Fitting a nanobody to a DUF2262 domain

The site on this DUF2262 domain-containing protein from Apibacter adventoris posed a mixed chemical problem. A loop and a short strand offered backbone groups in need of hydrogen-bond partners. Beside them lay phenylalanine and isoleucine side chains, bordered by an aspartate and a lysine, so a binder had to cover hydrophobic surface while satisfying the polar groups around it. All structures and binding outcomes here came from computational prediction, and none was measured in an assay.

Target sequence: MNHMEFINNFQIKNNQLIGVMTIPNLYDSVEFSFNIEKKAADISDFKELINKSKDFIIQLDKNKISKITTFVSEEITDAAYEGIDYEYSKQDIYKLKNDLKIKRINFYNEDMIIFFESNKIFTEMKISCQMDYEFNIEDITVG

Starting nanobody (VHH): EVQLVESGGGVVQPGGSLRLSCVASRIDISDDWMAWYRQTPGNQRDWLATIIGENSTGYADSVKGRFTVSRDNAKNTVYLQMNSLRPEDTALYYCRDIDYDYWGQGTLVTVSS

In silico complex, binder last:
């Protein structure tokens, strides 16, 4: 019946295309930015990146979301207890995984940065994951 | 040849409304990214609004909340509903098919106090 809208409520600001998107397997709207190197960008300059990102989002099923959140949760939990005489468990990782929510995705030509929020466990931490378009995680930042 | 033809421009008082139409011929625009631009003398064309698919839309800050882009694929037509018009909206308005980079010749909108 109705086609699913990939992006909506978008505008061009500071050479970025920004707005909200719907990810089929998340149920919540996610903020986005599309980032290109060209100055004085026109909407047509973002078309290729939008299409590339759409292909990525279509492939982002529940299994891939679970793999991403598990990996992020493991790395954050390990970093949070580094240098402390405490041995975290699988339950600590599981609790964080269930608390993580994708808040925003910034798309670039070769990769993207996914921002997570943790409303119960790490409420004041900025959690981000750098990922390429083939679902390889390149880096995780906690700050 | 492929043509995009804008219509619906005219003279209107501030606060008034106009609906622009862009009818495509010799090309099916149903799945194309369609956009509206405007241009004042001595300036570059400014992006105003884009419609992707049936309901995915975006707007420039200067027109958000006042202008609405829509399409009627059965008529191969894109619309720009312009409300709360201001003197600074006076311009030549262009329709563009972004997928093929086709442009119309424009329709003039004058908002005159």
């Amino acid at each position: 019946m109705n086609h699913m809208e990939f992006i909506n409520n978008f505008q061009i600001k500071n050479n970025q295309l920004i707005g909200v998107m719907t990810i089929p397997n998340l149920y919540d709207s996610v903020e986005f930015s599309f980032n290109i190197e060209k100055k004085a960008a026109d909407i047509s300059d973002f078309k290729e990146l939008i299409n590339k990102s759409k292909d990525f989002i279509i492939q982002l099923d529940k299994n891939k979301i679970s793999k991403i959140t598990t990996f992020v949760s493991e790395e954050i939990t390990d970093a949070a207890y580094e240098g402390i005489d405490y041995e975290y468990s699988k339950q600590d990782i599981y609790k964080l995984k269930n608390d993580l929510k994708i808040k925003r995705i910034n798309f670039y030509n070769e990769d993207m940065i996914i921002f997570f929020e943790s409303n119960k466990i790490f409420t004041e931490m900025k959690i981000s994951c750098q990922m390429d378009y083939e679902f390889n995680i390149e880096d995780i930042t906690v700050g | 040849e492929v043509q995009l033809v804008e219509s619906g421009g005219g003279v209107v008082q501030p606060g008034g409304s106009l609906r622009l139409s862009c009818v495509a011929s010799r090309i099916d625009i149903s799945d194309d990214w369609m956009a509206w631009y405007r241009q004042t003398p001595g300036n570059q064309r400014d992006w105003l609004a884009t419609i992707i698919g049936e309901n995915s839309t975006g707007y420039a800050d200067s027109v958000k909340g006042r202008f609405t882009v829509s399409r009627d694929n059965a008529k191969n037509t894109v619309y720009l509903q312009m409300n709360s018009l201001r003197p600074e909206d006076t311009a030549l308005y262009y329709c563009r098919d972004i997928d093929y980079d086709y442009w119309g010749q424009g329709t003039l909108v004058t908002v005159s106090s």

Residues are numbered sequentially along each chain, not by an antibody scheme. At the start, the nanobody's CDR2 ran along the target's I7 to F10, with T57 and Y59 making backbone hydrogen bonds and T50 and I52 resting on F10. W33 in CDR1 covered target K47 and I50, while framework Y37 and W47 met target D42, I12 and I43. In CDR3, R96 and D99 formed salt bridges with target D42 and K47, respectively. All substitutions were in the nanobody, and each mutant was made from and compared with the best design so far.

1. I52F with S56G was predicted to be strongly unfavorable. These CDR2 substitutions enlarged the side chain on target F10 and removed the serine that hydrogen-bonded to the backbone of target I7. No reliable complex emerged to show which mattered.

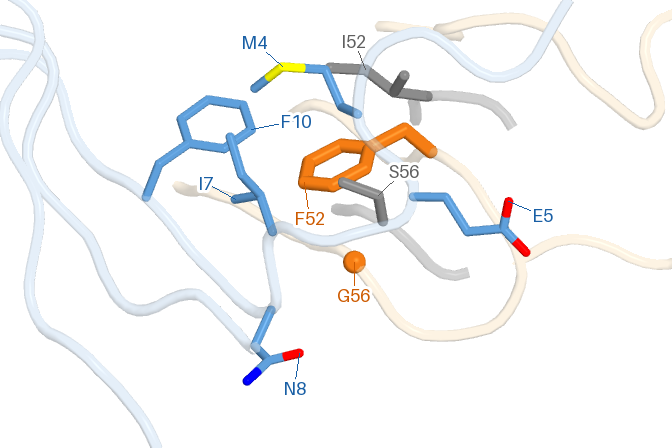
I52F and S56G near target E5, I7, N8 and F10, with old side chains gray, new ones orange and target residues blue. Throughout, dashed lines are the polar contacts of just the one model drawn; some don't hold up in repeat predictions, and the text doesn't count them.

2. With W33F and I52F, engagement of the target was expected to stay about the same. The smaller F33 kept target I50 but lost its packing on K47, and F52 only grazed target M4 and E5 instead of resting on F10. New backbone hydrogen bonds, from nanobody N55 to target N8 and from D99 to target K47, may have compensated. The starting design was kept.

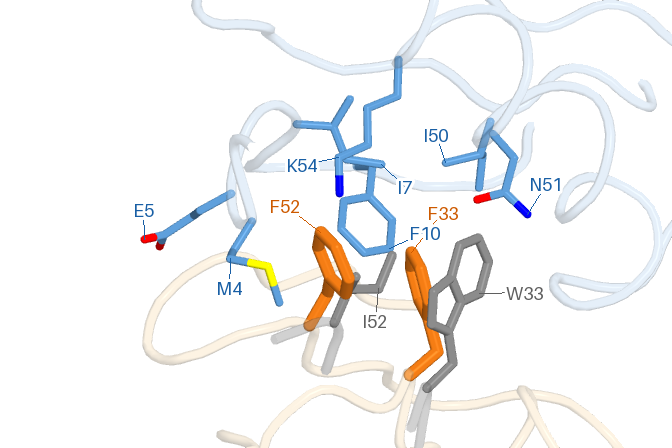
I52F and W33F near target M4, E5, F10 and I50.

3. Consider S56M with T57I, which greatly worsened predicted binding. Both replaced small CDR2 hydroxyl side chains with hydrophobic ones where the nanobody hydrogen-bonded to target I7, N8 and N9. The complex could not be placed confidently; a poor match to this polar stretch is one possible reason.

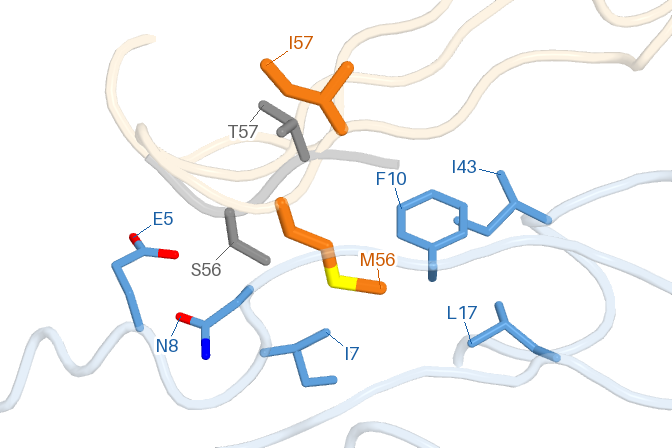
S56M and T57I near target I7, N8 and F10.

4. The computed affinity of N55D with S56R fell far below that of the starting design. The aspartate brought negative charge near target E5, which N55 had only brushed, and a long arginine replaced the serine bonded to target I7. Either could have been disruptive, but no dependable pose was available to check.

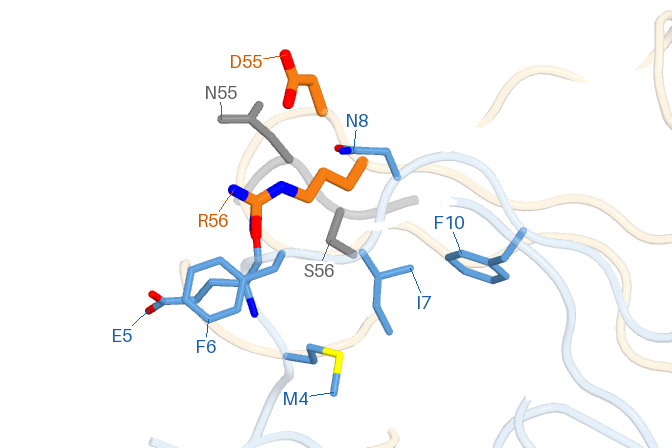
S56R and N55D near target E5, F6, I7 and N8.

5. When W33Q and E54L were introduced, the predicted verdict was severe impairment, with no convincing complex. Glutamine removed the aromatic cover over target K47 and I50, whereas E54 in CDR2 had hardly met target H3 and E5. The lost ring was the likelier cause, though it was not tested alone.

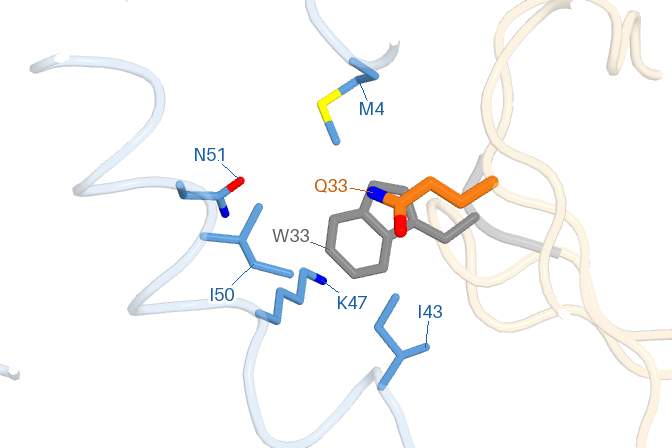
W33Q near target I43, K47 and I50.

6. G58K with R96E weakened modelled binding drastically and left the pose uncertain. R96 had paired with target D42 and hydrogen-bonded to S44, so glutamate would have turned attraction into repulsion. Lysine also added bulk in CDR2 where glycine had skimmed target F10.

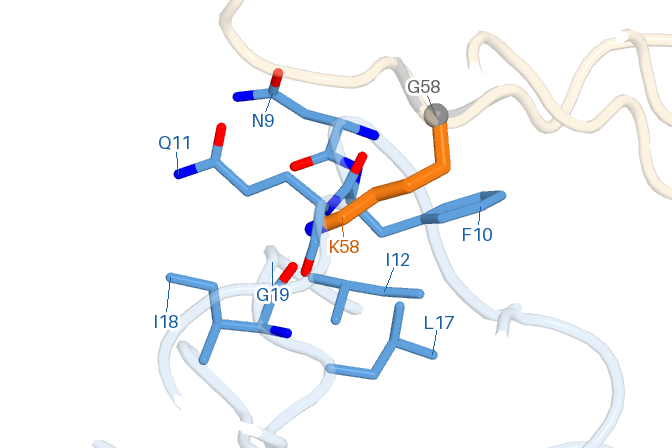
G58K near target N9, F10 and Q11, with the mutant laid onto the earlier design's pose.

7. T57I with G58S was computed to be highly unfavorable, again without a trustworthy pose. T57 had bonded to target N8 and N9 through its backbone, which isoleucine retains, so those contacts did not explain the loss. Both substitutions may have disturbed how this CDR2 segment lay against the target strand.

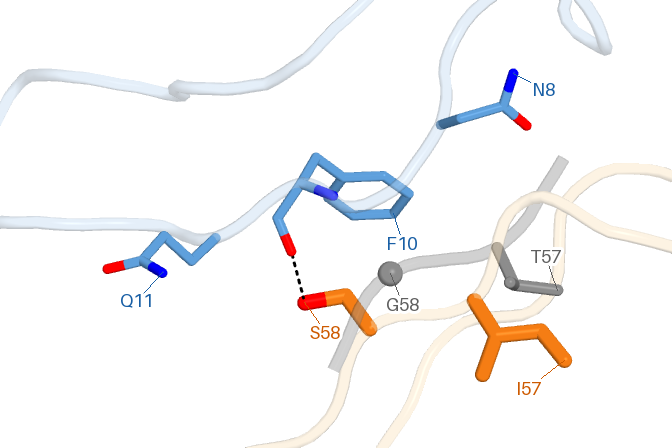
T57I and G58S near target N8, F10 and Q11.

8. Once the nanobody took on I98F and D99E, its predicted engagement was badly impaired. In CDR3, I98 had rested on target S44 and D99 had paired with K47. The charge was preserved but both side chains grew, perhaps too much for this helix face; no reliable complex was found.

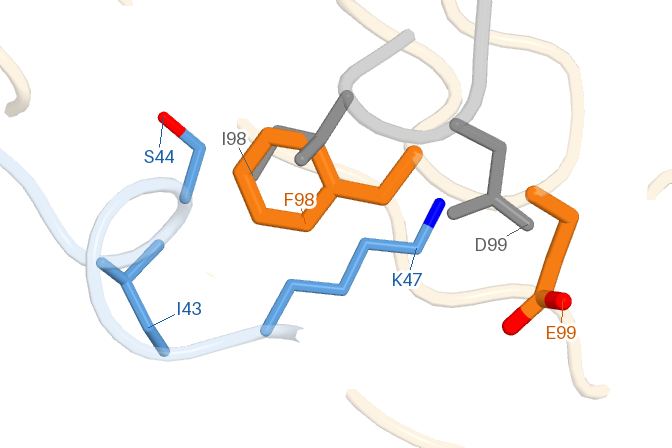
I98F and D99E near target I43, S44 and K47.

9. T50A, I52F and S56G together left predicted binding roughly unchanged. A50 touched target I43, and F52 lay against target F6, F10 and I43. However, the serine's bond to I7 was gone, as were the backbone bonds from T57 and Y59 to target N8, N9 and F10. This mutant differed from the much poorer mutant 1 only by T50A, suggesting that alanine made room for the ring. It was not carried forward.

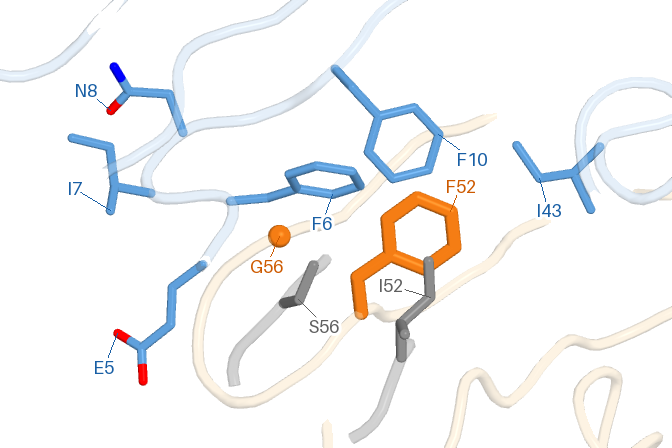
I52F and S56G near target F6, I7, N8, F10 and I43.

10. The predicted affinity of T50A with I52F exceeded that of the starting design, and this became the best design so far. F52 packed on target I7 and F10, while A50 and framework W47 also met F10. N55 gained a backbone bond to target N8, and D99 traded its salt bridge with target K47 for a backbone bond. The only difference from mutant 9 was S56, so serine was preferable here, probably because it helped hold CDR2 along the target backbone.

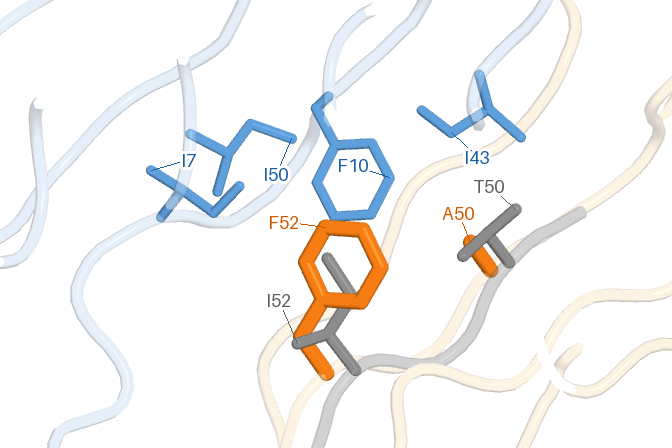
I52F and T50A near target I7, F10, I43 and I50.

11. With N55F and S56G, the computed verdict was a large impairment. F55 reached target M4 and K54 and formed a backbone bond with F6, replacing the bonds N55 had made to E5 and N8. G56 gave up the bond to target I7, and both W47 and A50 came off target F10. The new peripheral contacts apparently did not repay those losses.

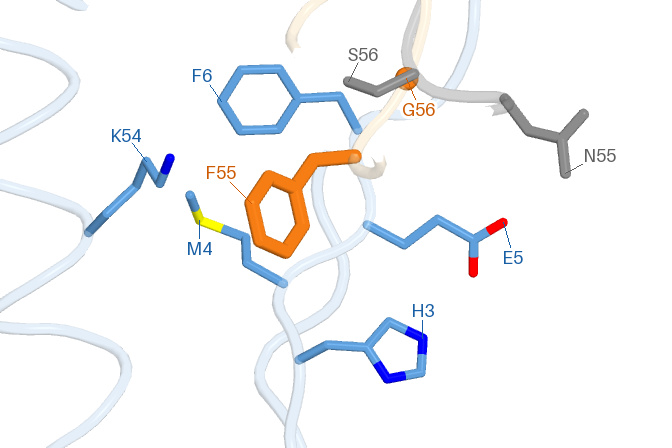
N55F and S56G near target M4, E5, F6 and K54, with the old binder laid onto the new pose.

12. A50T, E54D and I98V sharply weakened predicted binding, and no pose was well supported. Threonine restored bulk beside F52, aspartate kept a negative charge near target E5, and valine shortened the side chain on target S44. Renewed crowding at nanobody position 50 was plausible but not isolated.

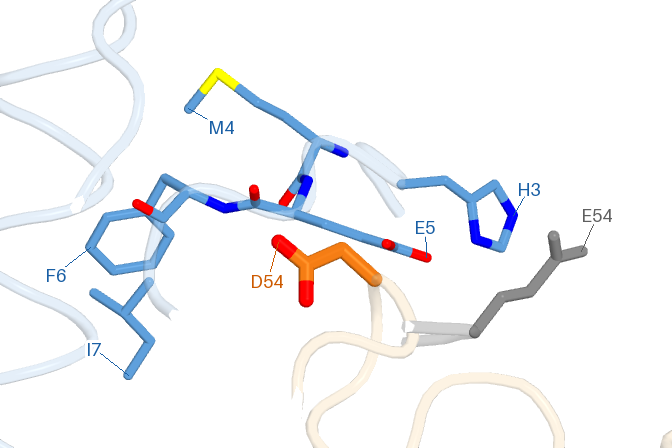
E54D near target H3, M4 and E5, with the mutant laid onto the earlier design's pose.

13. D31E, D32N and S56F were predicted to be very unfavorable. Neither new CDR1 residue contacted the target consistently. F56 packed on target F6, N8, F10 and F32, but the nanobody shifted, and N55 and T57 lost their backbone bonds to N8. The ring seemed to gain its packing by displacing CDR2.

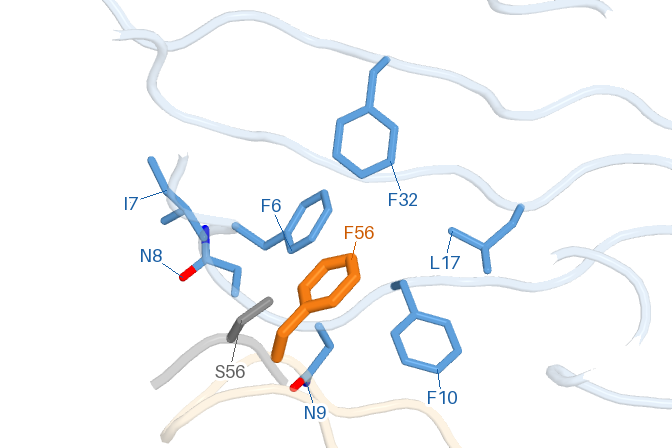
S56F near target F6, N8, F10 and F32.

14. With A50F and S56N, engagement was expected to suffer greatly. F50 covered target F6, F10 and I43, while N56 rested on F6 without the serine's bond to I7. T57 lost its backbone bond to target N8, and Y59 its bond to F10. Again, added hydrophobic contact appeared to come at the expense of backbone pairing.

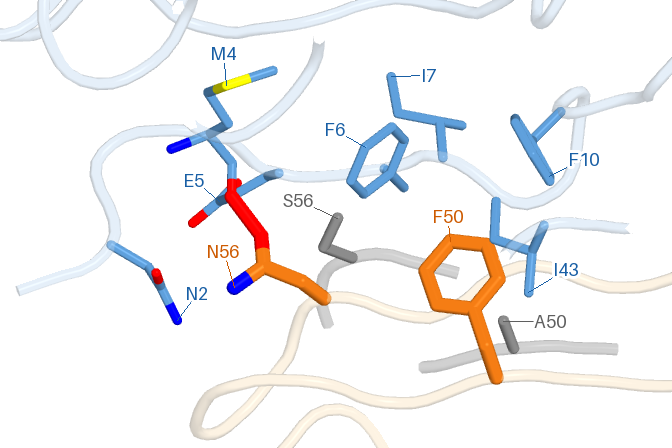
S56N and A50F near target F6, I7, F10 and I43.

15. Consider Y59F with D99I, which improved predicted binding and became the best design so far. F59 in CDR2 kept the backbone bond to target F10, and I99 in CDR3 kept the one to K47; neither bond needed the old side chain. F52 gained target I43, while the bonds from N55 to target N8 and from framework K64 to target N9 disappeared. These contacts did not clearly explain the gain or assign it to either substitution.

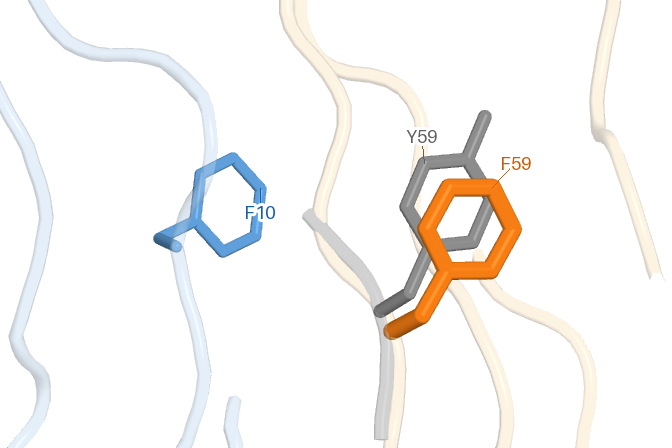
Y59F beside target F10.

16. The modelled affinity of W33F with S56G trailed far behind the best design so far. F33 packed on target I43 and I50 instead of K47 and I50, and F52 left I43. G56 formed a backbone bond with target F6 in place of the serine's bond to I7. T57 lost its backbone bonds to target N8 and N9, despite a new hydrogen bond to N9, suggesting that CDR2 had slipped.

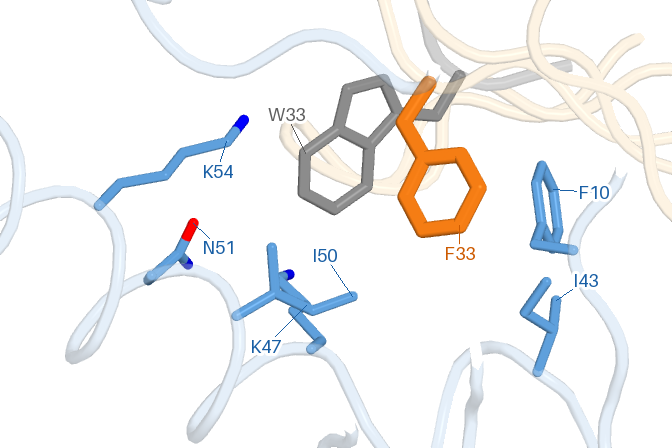
W33F near target I43, K47 and I50.

17. When W33F, S56G and I99D were introduced, the predicted verdict was improvement, and all were carried forward. F33 again met target I43 and I50, but G56 only skimmed the target loop and T57 held its backbone bonds. F52 exchanged target I43 for F6 and I50, and I98 gained target K47. Only the aspartate distinguished this from mutant 16, so it was decisive in this background. Its contact with K47 was still a backbone bond, and longer-range attraction to the lysine was only a possible explanation.

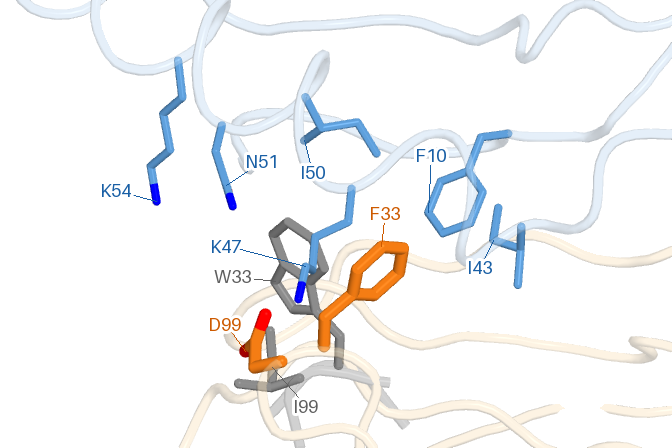
W33F and I99D near target F10, I43, K47 and I50.

18. F52L, N55S and G56L weakened predicted binding severely, leaving no credible complex. Leucine replaced the ring spanning target F6, I7, F10 and I50, serine shortened the residue on target E5, and L56 added bulk against the target loop. Lost packing and crowding could both have contributed.

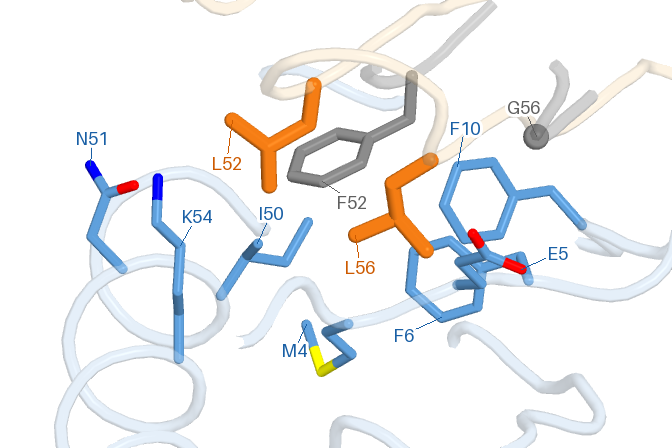
F52L and G56L near target E5, F6, F10 and I50.

The best design overall was mutant 17, which carried W33F, T50A, I52F, S56G and Y59F relative to the start. It was predicted to bind far better than the starting nanobody, with a confidently modelled interface.

Final sequence: EVQLVESGGGVVQPGGSLRLSCVASRIDISDDFMAWYRQTPGNQRDWLAAIFGENGTGFADSVKGRFTVSRDNAKNTVYLQMNSLRPEDTALYYCRDIDYDYWGQGTLVTVSS

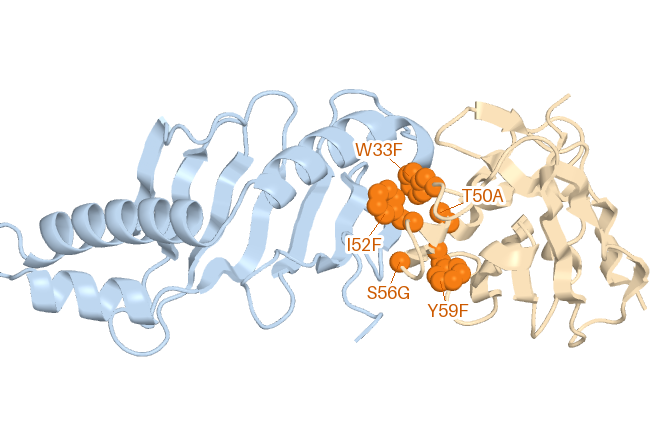
The final complex, with the target pale blue, the nanobody pale orange and side chains that differ from the start as orange spheres.

For this target, the predictions favored a phenylalanine at nanobody position 52 over the patch formed by target F6, I7, F10 and I50, with a small alanine at position 50 beside it. An aromatic residue at 33 covered target I50, and framework W47 covered I12 and I43. The best models kept the backbones of nanobody T57 and residue 59 bonded to target N8, N9 and F10. Position 56 favored a small residue: serine, or glycine in the final combination, although glycine did poorly in other settings.

On the polar side, the favored designs kept nanobody Y37 and R96 on target D42, with I98 against S44. Position 99 bonded to target K47 through its backbone, so a salt bridge was dispensable, but aspartate was much preferred to isoleucine once F33 and G56 were present. The predictions argued against combinations that put bulk at nanobody positions 50 or 55 through 58, reversed the charge facing target D42, or gained hydrophobic contact by pulling CDR2 off the target backbone.